Changes to a small helical binder for peptidyl-tRNA hydrolase

The target, peptidyl-tRNA hydrolase, possibly a single domain of it: MHREVGPAFRVVRKMAASGAEPQVLVQYLVLRKDLSQAPFSWPAGALIAQACHAATAALHTYRDHPHTAAYLQELGRMRKVVLEAPDETTLKELAETLQQKNIDHMLWLEQPENITTCIALRPYPKEEVGQYLKKFRLFK
The starting binder, an 85-residue minibinder: MSEEEREAAEALARFRSGELSRAEAISALGQAMARAKEKHYSSIEEFKASLQMEFFKRILAELLGVDPSDVDRDIERLMYKFGLA

Backbone model:
């Protein structure tokens, strides 16, 4: 039962076929964990920059998408989830899957190393993309 | 040869032997450059103008398979990535 303006009565958010509530939009990122480990041993700032590059590129590339616009309307409420991939091969396999399923994303290519480092999706409702991301753990 | 130059040369040797990938060797070079600047130079401009920088440029050029005259942007990218600002 929903509180409200009243617990047992309908609210537009609830009554509109589960679509009345504002969707929770999340920007998912998948960052290579191996870059933090030997022999790469990148400093934390370099890894954080990779996630920032990918996230920024995705928001800019898909800036005209209604989800991206809604996500950016409330800057203090943006949600990001950073997941980890163990290596570049796993990251590239995910990128191929997202491409084939038409899931909007950016795959960041870092220079001068010429390696891919991070995937960022545009903002999505978690329900739309969770199936492609559920095997990845939070980045720790 | 300084400790940092030996570290960079070792990274190149390990790349040539197949022990390190190109990206792994470039990371080792960037870390050696950071230590060299911190230990031996008071400014980025002094480091960039040094003979030691010319050595690091030659190592990076060999890792990338390009001429040493073509690595200035890549050197700068590594300096930022490894905190040389």
């Amino acid at each position: 039962m929903h509180r409200e303006v009243g617990p047992a009565f309908r609210v537009v958010r609830k009554m509109a076929a589960s679509g009345a509530e504002p969707q929770v939009l999340v920007q998912y990122l998948v960052l290579r964990k191996d870059l933090s480990q030997a022999p790469f041993s990148w400093p934390a700032g370099a890894l954080i920059a990779q996630a920032c590059h990918a996230a920024t590129a995705a928001l800019h590339t898909y800036r005209d998408h209604p989800h991206t616009a809604a996500y950016l309307q409330e800057l203090g409420r943006m949600r990001k989830v950073v997941l980890e991939a163990p290596d570049e091969t796993t990251l590239k396999e995910l990128a191929e899957t997202l491409q084939q399923k038409n899931i909007d994303h950016m795959l960041w290519l870092e220079q001068p190393e010429n390696i891919t480092t991070c995937i960022a999706l545009r903002p999505y409702p978690k329900e739309e993309v969770g199936q492609y991301l559920k095997k990845f753990r939070l980045f720790k | 040869m300084s400790e940092e130059e030996r570290e960079a040369a070792e990274a190149l040797a390990r790349f040539r032997s197949g022990e390190l990938s190109r990206a792994e060797a470039i990371s080792a070079l960037g870390q050696a450059m950071a230590r060299a600047k911190e230990k031996h130079y008071s400014s980025i401009e002094e480091f960039k103008a040094s003979l030691q920088m010319e050595f690091f440029k030659r190592i990076l050029a060999e890792l990338l398979g390009v001429d040493p005259s073509d690595v200035d942007r890549d050197i700068e990218r590594l300096m930022y990535k490894f905190g040389l600002a």

The enzyme frees tRNA from peptidyl-tRNA. The site on it has two parts. One is a greasy loop, Pro39 to Pro43, with Ala46 and Gln50 on the helix after it. The other is an acidic and proline-containing stretch, Glu110 to Glu113, with Ile115 just beyond. Every structure and outcome here is computed: what follows are predicted changes in binding, and nobody has measured them.

The binder meets this site mainly with two helices. On helix 2, Ala23 sits against the target's Phe40, Glu113 and Ile115, Glu24 against Pro39 and Phe40, and Ile26 against Pro112 and Glu113. Ser27 touches Phe40 and hydrogen-bonds to Trp42, while the side chain of Gln31 hydrogen-bonds to the backbone of Phe40. On helix 5, Asp74, Arg77 and Leu78 gather around Pro112, joined by Leu64 from helix 4. Lys81 lies on Trp42 and Ala46 and forms salt bridges with Glu110 and Glu113, and Phe82 rests on Pro43. Each mutant below is compared with the best design so far, and replaces it only if predicted to bind better.

Binding of this binder to the target, given alanine in place of Ile26, glutamate in place of Asp74 and serine in place of Arg77, is predicted to drop. Ala26 only grazes Glu113 and no longer reaches Pro112, and Ser77 makes only faint contact with Gln111 and Pro112, whereas Glu74 still covers Pro112. The likely reason is lost side-chain bulk at 26 and 77, though the three replacements are not separated.

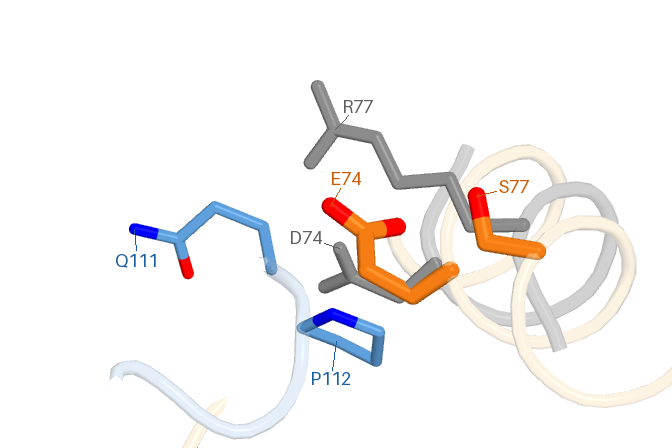
Close-up of serine in place of Arg77 and glutamate in place of Asp74, with old side chains gray, new ones orange, and the target's Gln111 and Pro112 blue. Here and below, any dashes link polar atoms that lie close in one sampled model; the description keeps to bonds found in a majority of the models.

With the best design so far as the baseline, phenylalanine in place of Leu78 together with leucine in place of Lys81 is predicted to lower affinity for the target greatly. Leu81 still lies on the target's Trp42 and Ala46, but the salt bridges to Glu110 and Glu113 are gone. Phe78 gives up Pro112 for a faint touch on Glu113. The binder's Arg77 picks up a salt bridge with Glu110, apparently too little to compensate. An uncharged side chain between two acids probably explains much of the loss.

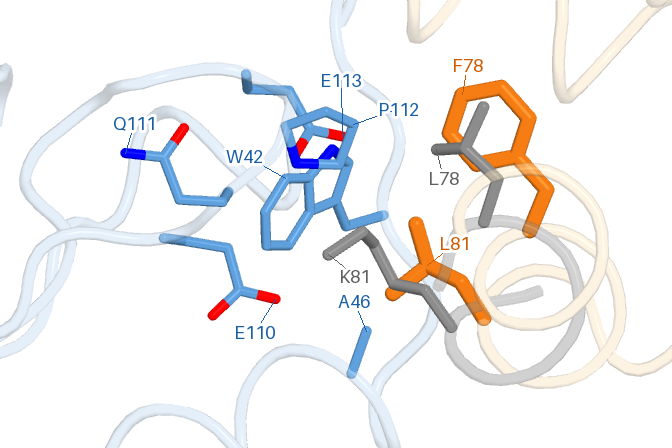
Close-up of leucine in place of Lys81 and phenylalanine in place of Leu78, with the target's Trp42, Ala46, Glu110, Gln111, Pro112 and Glu113.

Basically, leucine in place of Ala23, serine in place of Asp74 and isoleucine in place of Lys81 push predicted binding far downward. The model finds no reliable placement for this mutant, so its new contacts cannot be read. Ile81 cannot carry the positive charge that Lys81 offers the target's Glu110 and Glu113, which may be part of the problem.

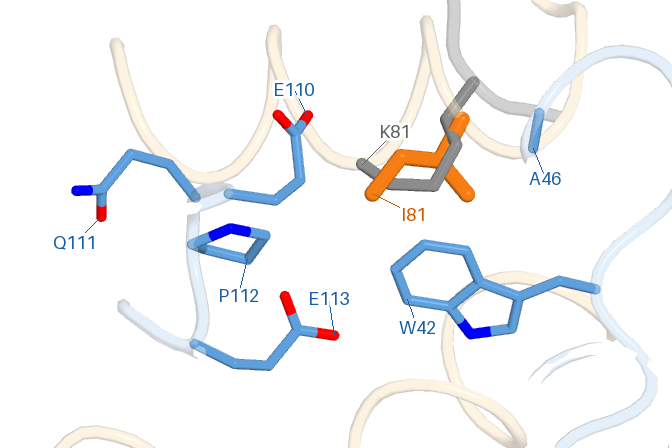
Close-up of isoleucine in place of Lys81, with the target's Trp42, Ala46, Glu110, Gln111, Pro112 and Glu113.

The substitution of leucine for Glu24 and valine for Ile26 is predicted to be neutral with respect to affinity for the target. Leu24 keeps the contacts with Pro39 and Phe40, and Val26 holds Glu113 but lets go of Pro112. Ser27 loses its touch on Phe40, while the binder's Phe82 gains Trp42. Position 24 seems not to need its charge, and a slightly smaller greasy residue at 26 appears tolerable.

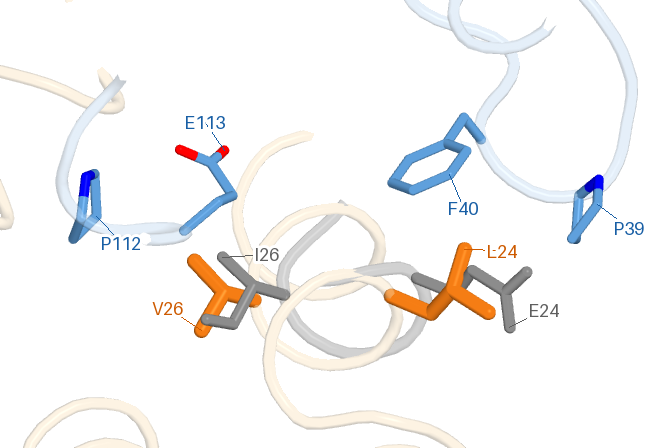
Close-up of leucine in place of Glu24 and valine in place of Ile26, with the target's Pro39, Phe40, Pro112 and Glu113.

Bottom line on glutamine in place of Leu64 and phenylalanine in place of Lys81: much poorer predicted binding. Again the model offers no trustworthy pose, so nothing can be said about new contacts. What is certain is that Phe81 is uncharged and cannot make the salt bridges of Lys81 with the target's two glutamates. Gln64 also swaps a greasy side chain beside Pro112 for a polar one, and its share is unknown.

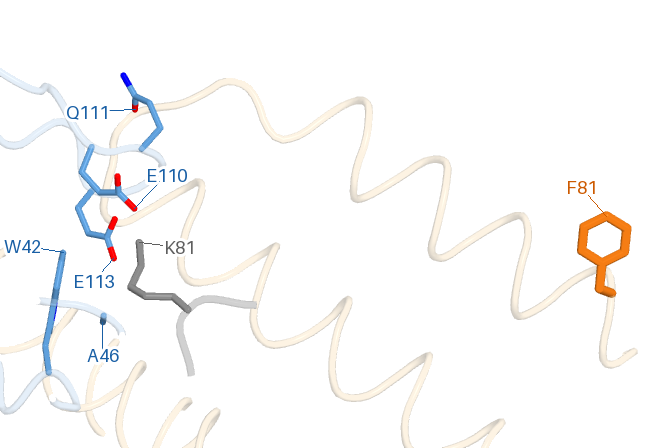
Close-up of phenylalanine in place of Lys81, laid onto the earlier design's pose, with the target's Trp42, Ala46, Glu110, Gln111 and Glu113.

The model says that tyrosine in place of Leu78 and leucine in place of Lys81 greatly weaken the interface with the target. No dependable pose emerges here either. Leucine at 81 once more removes the positive charge facing Glu110 and Glu113, a plausible cause, but it has company at 78 and the contribution of Tyr78 cannot be told apart.

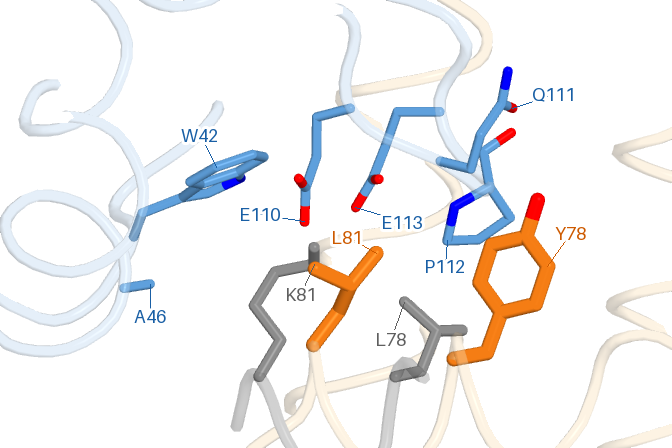
Close-up of leucine in place of Lys81 and tyrosine in place of Leu78, laid onto the earlier design's pose, with the target's Trp42, Ala46, Glu110, Gln111, Pro112 and Glu113.

Binding of this binder to the target, given methionine in place of Ala23 and histidine in place of Lys81, is predicted to drop sharply. His81 touches Trp42 and hydrogen-bonds to Glu110 and Glu113, but the salt bridges and the contact with Ala46 are lost. Met23 keeps Phe40 and Ile115 but not Glu113, and Glu24 and Ser27 come away from the loop. New bonds from the binder's Gln31 to the backbone of Pro39 and from Arg77 to Glu110 do not rescue it. Histidine, often uncharged, is probably a weak stand-in for lysine.

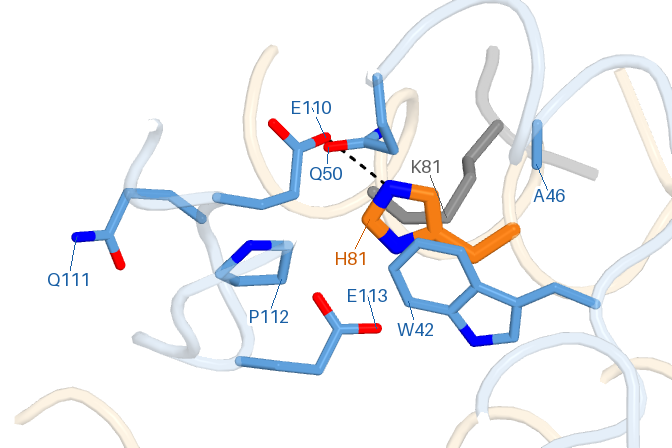
Close-up of histidine in place of Lys81, with the target's Trp42, Ala46, Gln50, Glu110, Gln111, Pro112 and Glu113.

With the best design so far as the baseline, proline in place of Glu24 and arginine in place of Lys81 are predicted to keep affinity for the target level. Arg81 preserves everything Lys81 did, including both salt bridges, and adds a hydrogen bond to the backbone of Gln111. Pro24 still covers Pro39 and Phe40. Keeping the positive charge at 81 is the likely reason that binding holds.

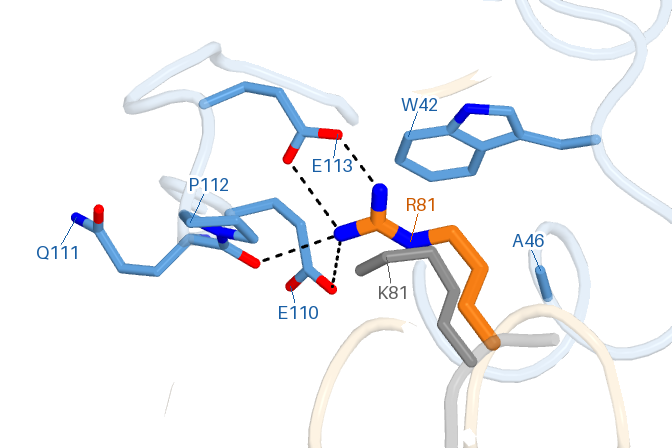
Close-up of arginine in place of Lys81, with the target's Trp42, Ala46, Glu110, Gln111, Pro112 and Glu113.

Basically, tyrosine in place of Ser27 and valine in place of Leu64 push predicted binding far downward. Tyr27 actually touches more of the loop, namely Phe40, Ser41 and Trp42, and hydrogen-bonds to the backbone of Ser41. But the bond to Trp42 is lost, as is Gln31's to the backbone of Phe40, and Val64 barely meets Pro112. Tyrosine may simply be too large for the place of a serine.

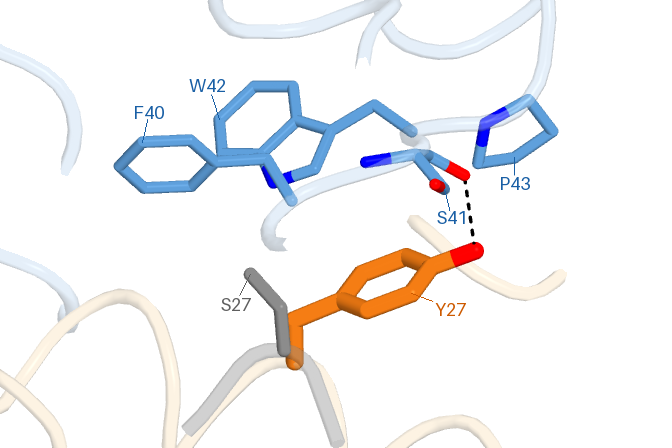
Close-up of tyrosine in place of Ser27, with the target's Phe40, Ser41, Trp42 and Pro43.

The substitution of arginine for Glu24, aspartate for Ser27 and methionine for Phe82 is predicted to reduce affinity for the target greatly. Arg24 and Asp27 keep the contacts of the residues they replace, including the hydrogen bond to Trp42. Met82, however, has no lasting contact with the target, and Ala23 leaves Ile115. Losing the aromatic ring beside Pro43 is a reasonable suspect, not a proven one.

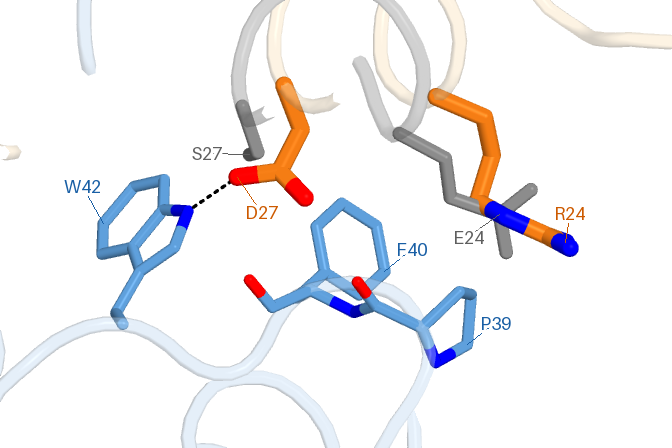
Close-up of aspartate in place of Ser27 and arginine in place of Glu24, with the target's Pro39, Phe40 and Trp42.

Bottom line on isoleucine in place of Ser27 and leucine in place of Arg77: much poorer predicted binding. Ile27 touches Phe40, Trp42 and Glu113, yet cannot make serine's hydrogen bond to Trp42. Leu77 stays on Gln111 but abandons Pro112, and it lacks arginine's positive charge near the target's acids. Either loss could matter.

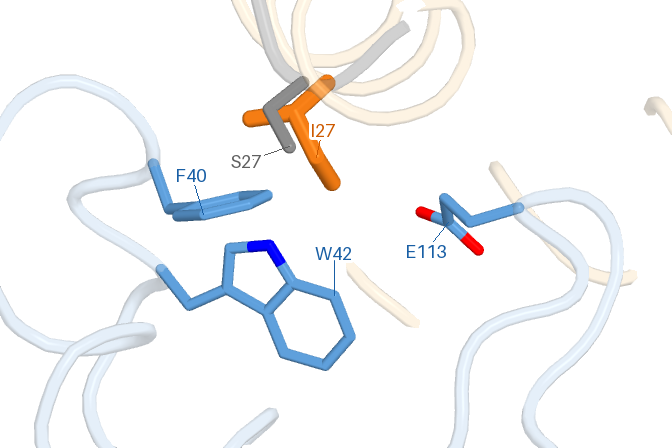
Close-up of isoleucine in place of Ser27, with the target's Phe40, Trp42 and Glu113.

The model says that lysine in place of Arg14 and arginine in place of Gln31 strengthen the interface with the target. Lys14, like Arg14 before it, does not touch the target. Arg31 hydrogen-bonds to the backbone of both Pro39 and Phe40 and also rests on Ser41, where Gln31 reached only the backbone of Phe40. The longer side chain probably helps, though the pair was not split. Both replacements are carried forward.

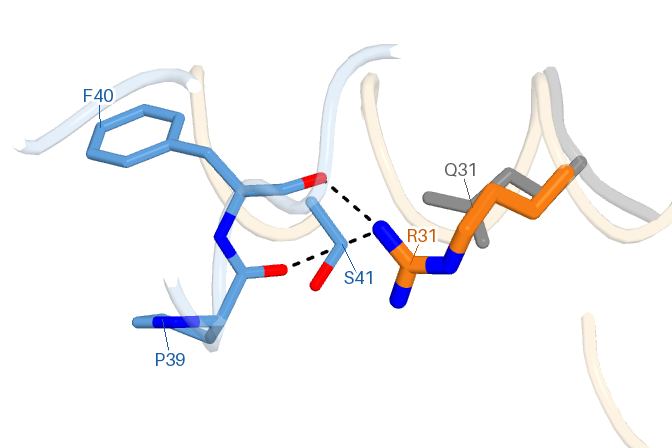
Close-up of arginine in place of Gln31, with the target's Pro39, Phe40 and Ser41.

Binding of this binder to the target, given leucine in place of Ile26, asparagine in place of Arg31 and valine in place of Leu64, is predicted to drop sharply. The model gives no pose worth interpreting. Asparagine is much shorter than arginine and may not reach the backbone of Pro39 and Phe40, but the other two replacements could share the blame.

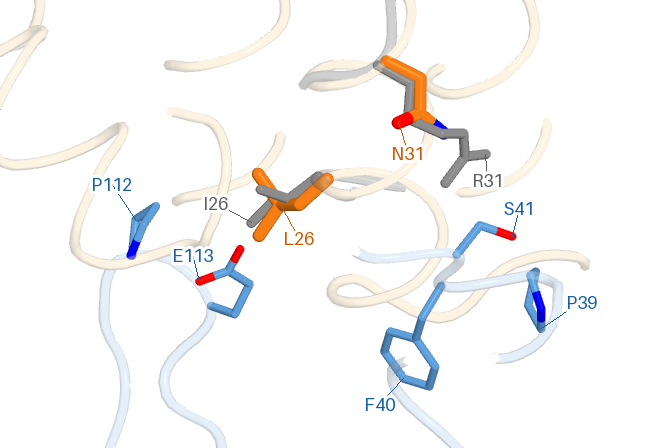
Close-up of asparagine in place of Arg31 and leucine in place of Ile26, laid onto the earlier design's pose, with the target's Pro39, Phe40, Ser41, Pro112 and Glu113.

With the best design so far as the baseline, tyrosine in place of Glu24 and phenylalanine in place of Leu64 are predicted to lower affinity for the target. The contacts look healthy: Tyr24 stays on Pro39 and Phe40, Phe64 meets Pro112 more firmly than Leu64 did, and Leu78 joins it there. Only Ala23's touch on Ile115 disappears. The contacts do not really explain the loss.

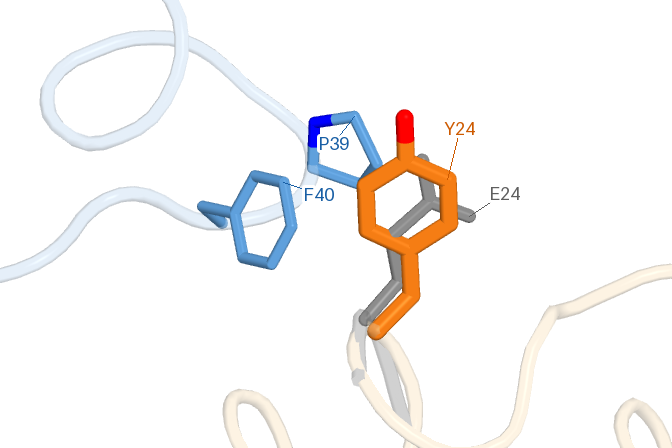
Close-up of tyrosine in place of Glu24, with the target's Pro39 and Phe40.

Basically, glutamine in place of Glu24 and isoleucine in place of Tyr80 push predicted binding upward. Gln24 makes the same contacts with Pro39 and Phe40 as Glu24, and position 80 touches nothing on the target before or after. The interface therefore gives no clear reason for the gain. Both replacements are carried forward.

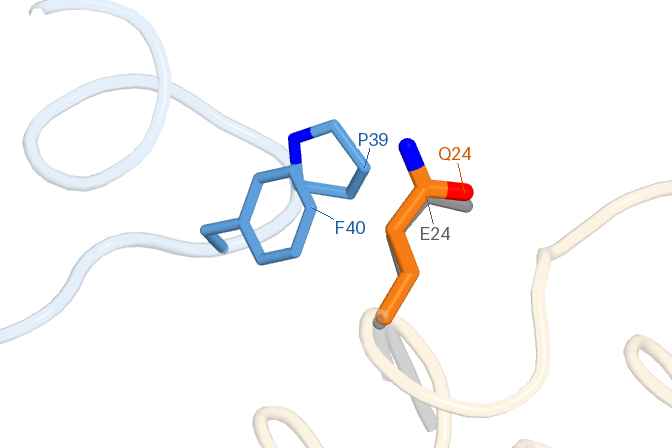
Close-up of glutamine in place of Glu24, with the target's Pro39 and Phe40.

The substitution of methionine for Glu5, glycine for Leu51 and tryptophan for Phe82 is predicted to enhance affinity for the target. Positions 5 and 51 lie away from the target in both designs. Trp82 keeps Pro43 and adds Trp42, so the larger aromatic surface is the likeliest source of the gain, without excluding the others. All three are carried forward.

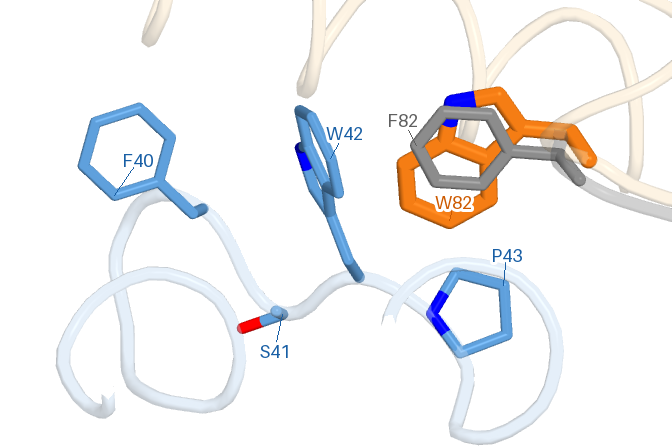
Close-up of tryptophan in place of Phe82, with the target's Phe40, Ser41, Trp42 and Pro43.

Bottom line on leucine in place of Asp74 and leucine in place of Trp82: poorer predicted binding. Leu82 holds Pro43 but loses Trp42, as expected of a smaller, non-aromatic side chain. Leu74 remains on Pro112, where Leu78 joins it, while Ile26 lets go of that proline.

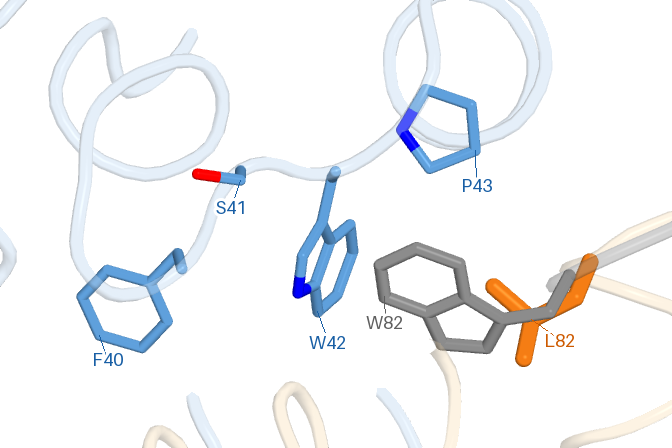
Close-up of leucine in place of Trp82, with the target's Phe40, Ser41, Trp42 and Pro43.

The model says that glutamate in place of Met5 and glutamate in place of Gln24, both returns to the starting residues, leave the interface with the target intact. Glu24 sits on Pro39 and Phe40 just as Gln24 does, and position 5 still touches nothing. Leu20 loses a contact with Pro39, at no visible cost. The charge at 24 seems to matter little.

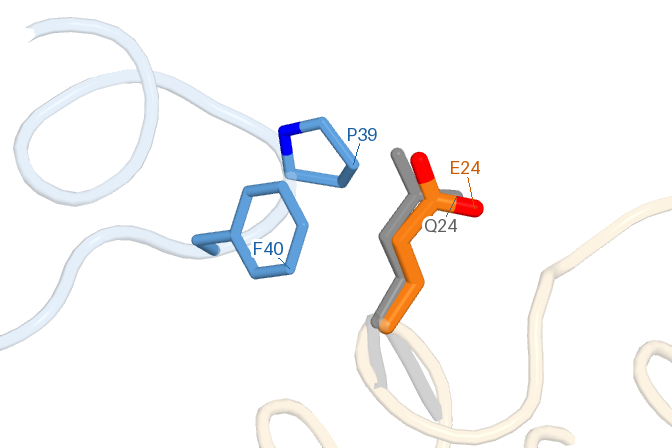
Close-up of glutamate in place of Gln24, with the target's Pro39 and Phe40.

Binding of this binder to the target, given aspartate in place of Ala23 and leucine in place of Ile26, is predicted to drop. Asp23 touches Phe40, Glu113 and Ile115, but brings a negative charge close to the target's Glu88, and repulsion is a likely cost. Leu26 keeps Glu113 and loses Pro112, and Leu20 leaves Pro39.

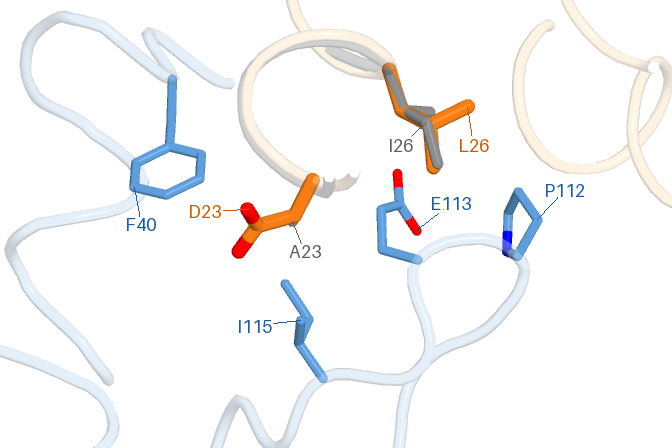
Close-up of aspartate in place of Ala23 and leucine in place of Ile26, with the target's Phe40, Pro112, Glu113 and Ile115.

The best design overall is therefore the one with Met5, Lys14, Gln24, Arg31, Gly51, Ile80 and Trp82, predicted to bind far better than the start: MSEEMREAAEALAKFRSGELSRAQAISALGRAMARAKEKHYSSIEEFKASGQMEFFKRILAELLGVDPSDVDRDIERLMIKWGLA

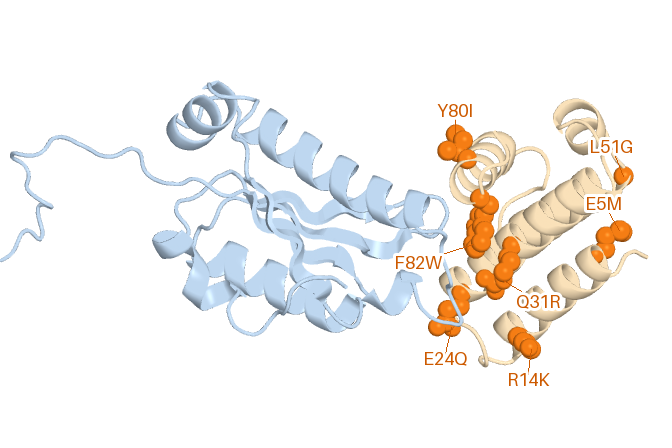
The whole final complex, with the target pale blue, the binder pale orange, and the side chains that differ from the start as orange spheres.

What the predictions favor for this target begins with a positive charge at position 81, between Glu110 and Glu113. Arginine serves as well as lysine there, while every mutant with leucine, isoleucine, phenylalanine or histidine falls far behind, always alongside another replacement. Position 82 favors a large aromatic residue against Trp42 and Pro43, and mutants with methionine or leucine there do worse. Position 31 favors a long side chain that can hydrogen-bond to the loop's backbone, with arginine the most promising.

Position 27 is best left as serine, since tyrosine, aspartate and isoleucine all accompany large losses. Position 23 is best kept small and uncharged, and position 26 greasy, with isoleucine or valine preferred to alanine and leucine in doubt. Around Pro112, changes at 64, 74, 77 and 78 never accompany a gain, but none was tested alone, so keeping Leu64, Asp74, Arg77 and Leu78 is the cautious choice. Position 24 is forgiving: leucine, proline, glutamine and glutamate all appear in mutants that hold level or gain. Above all, avoid stripping the positive charge that faces the acids, and do not take a longer list of contacts as proof of better binding.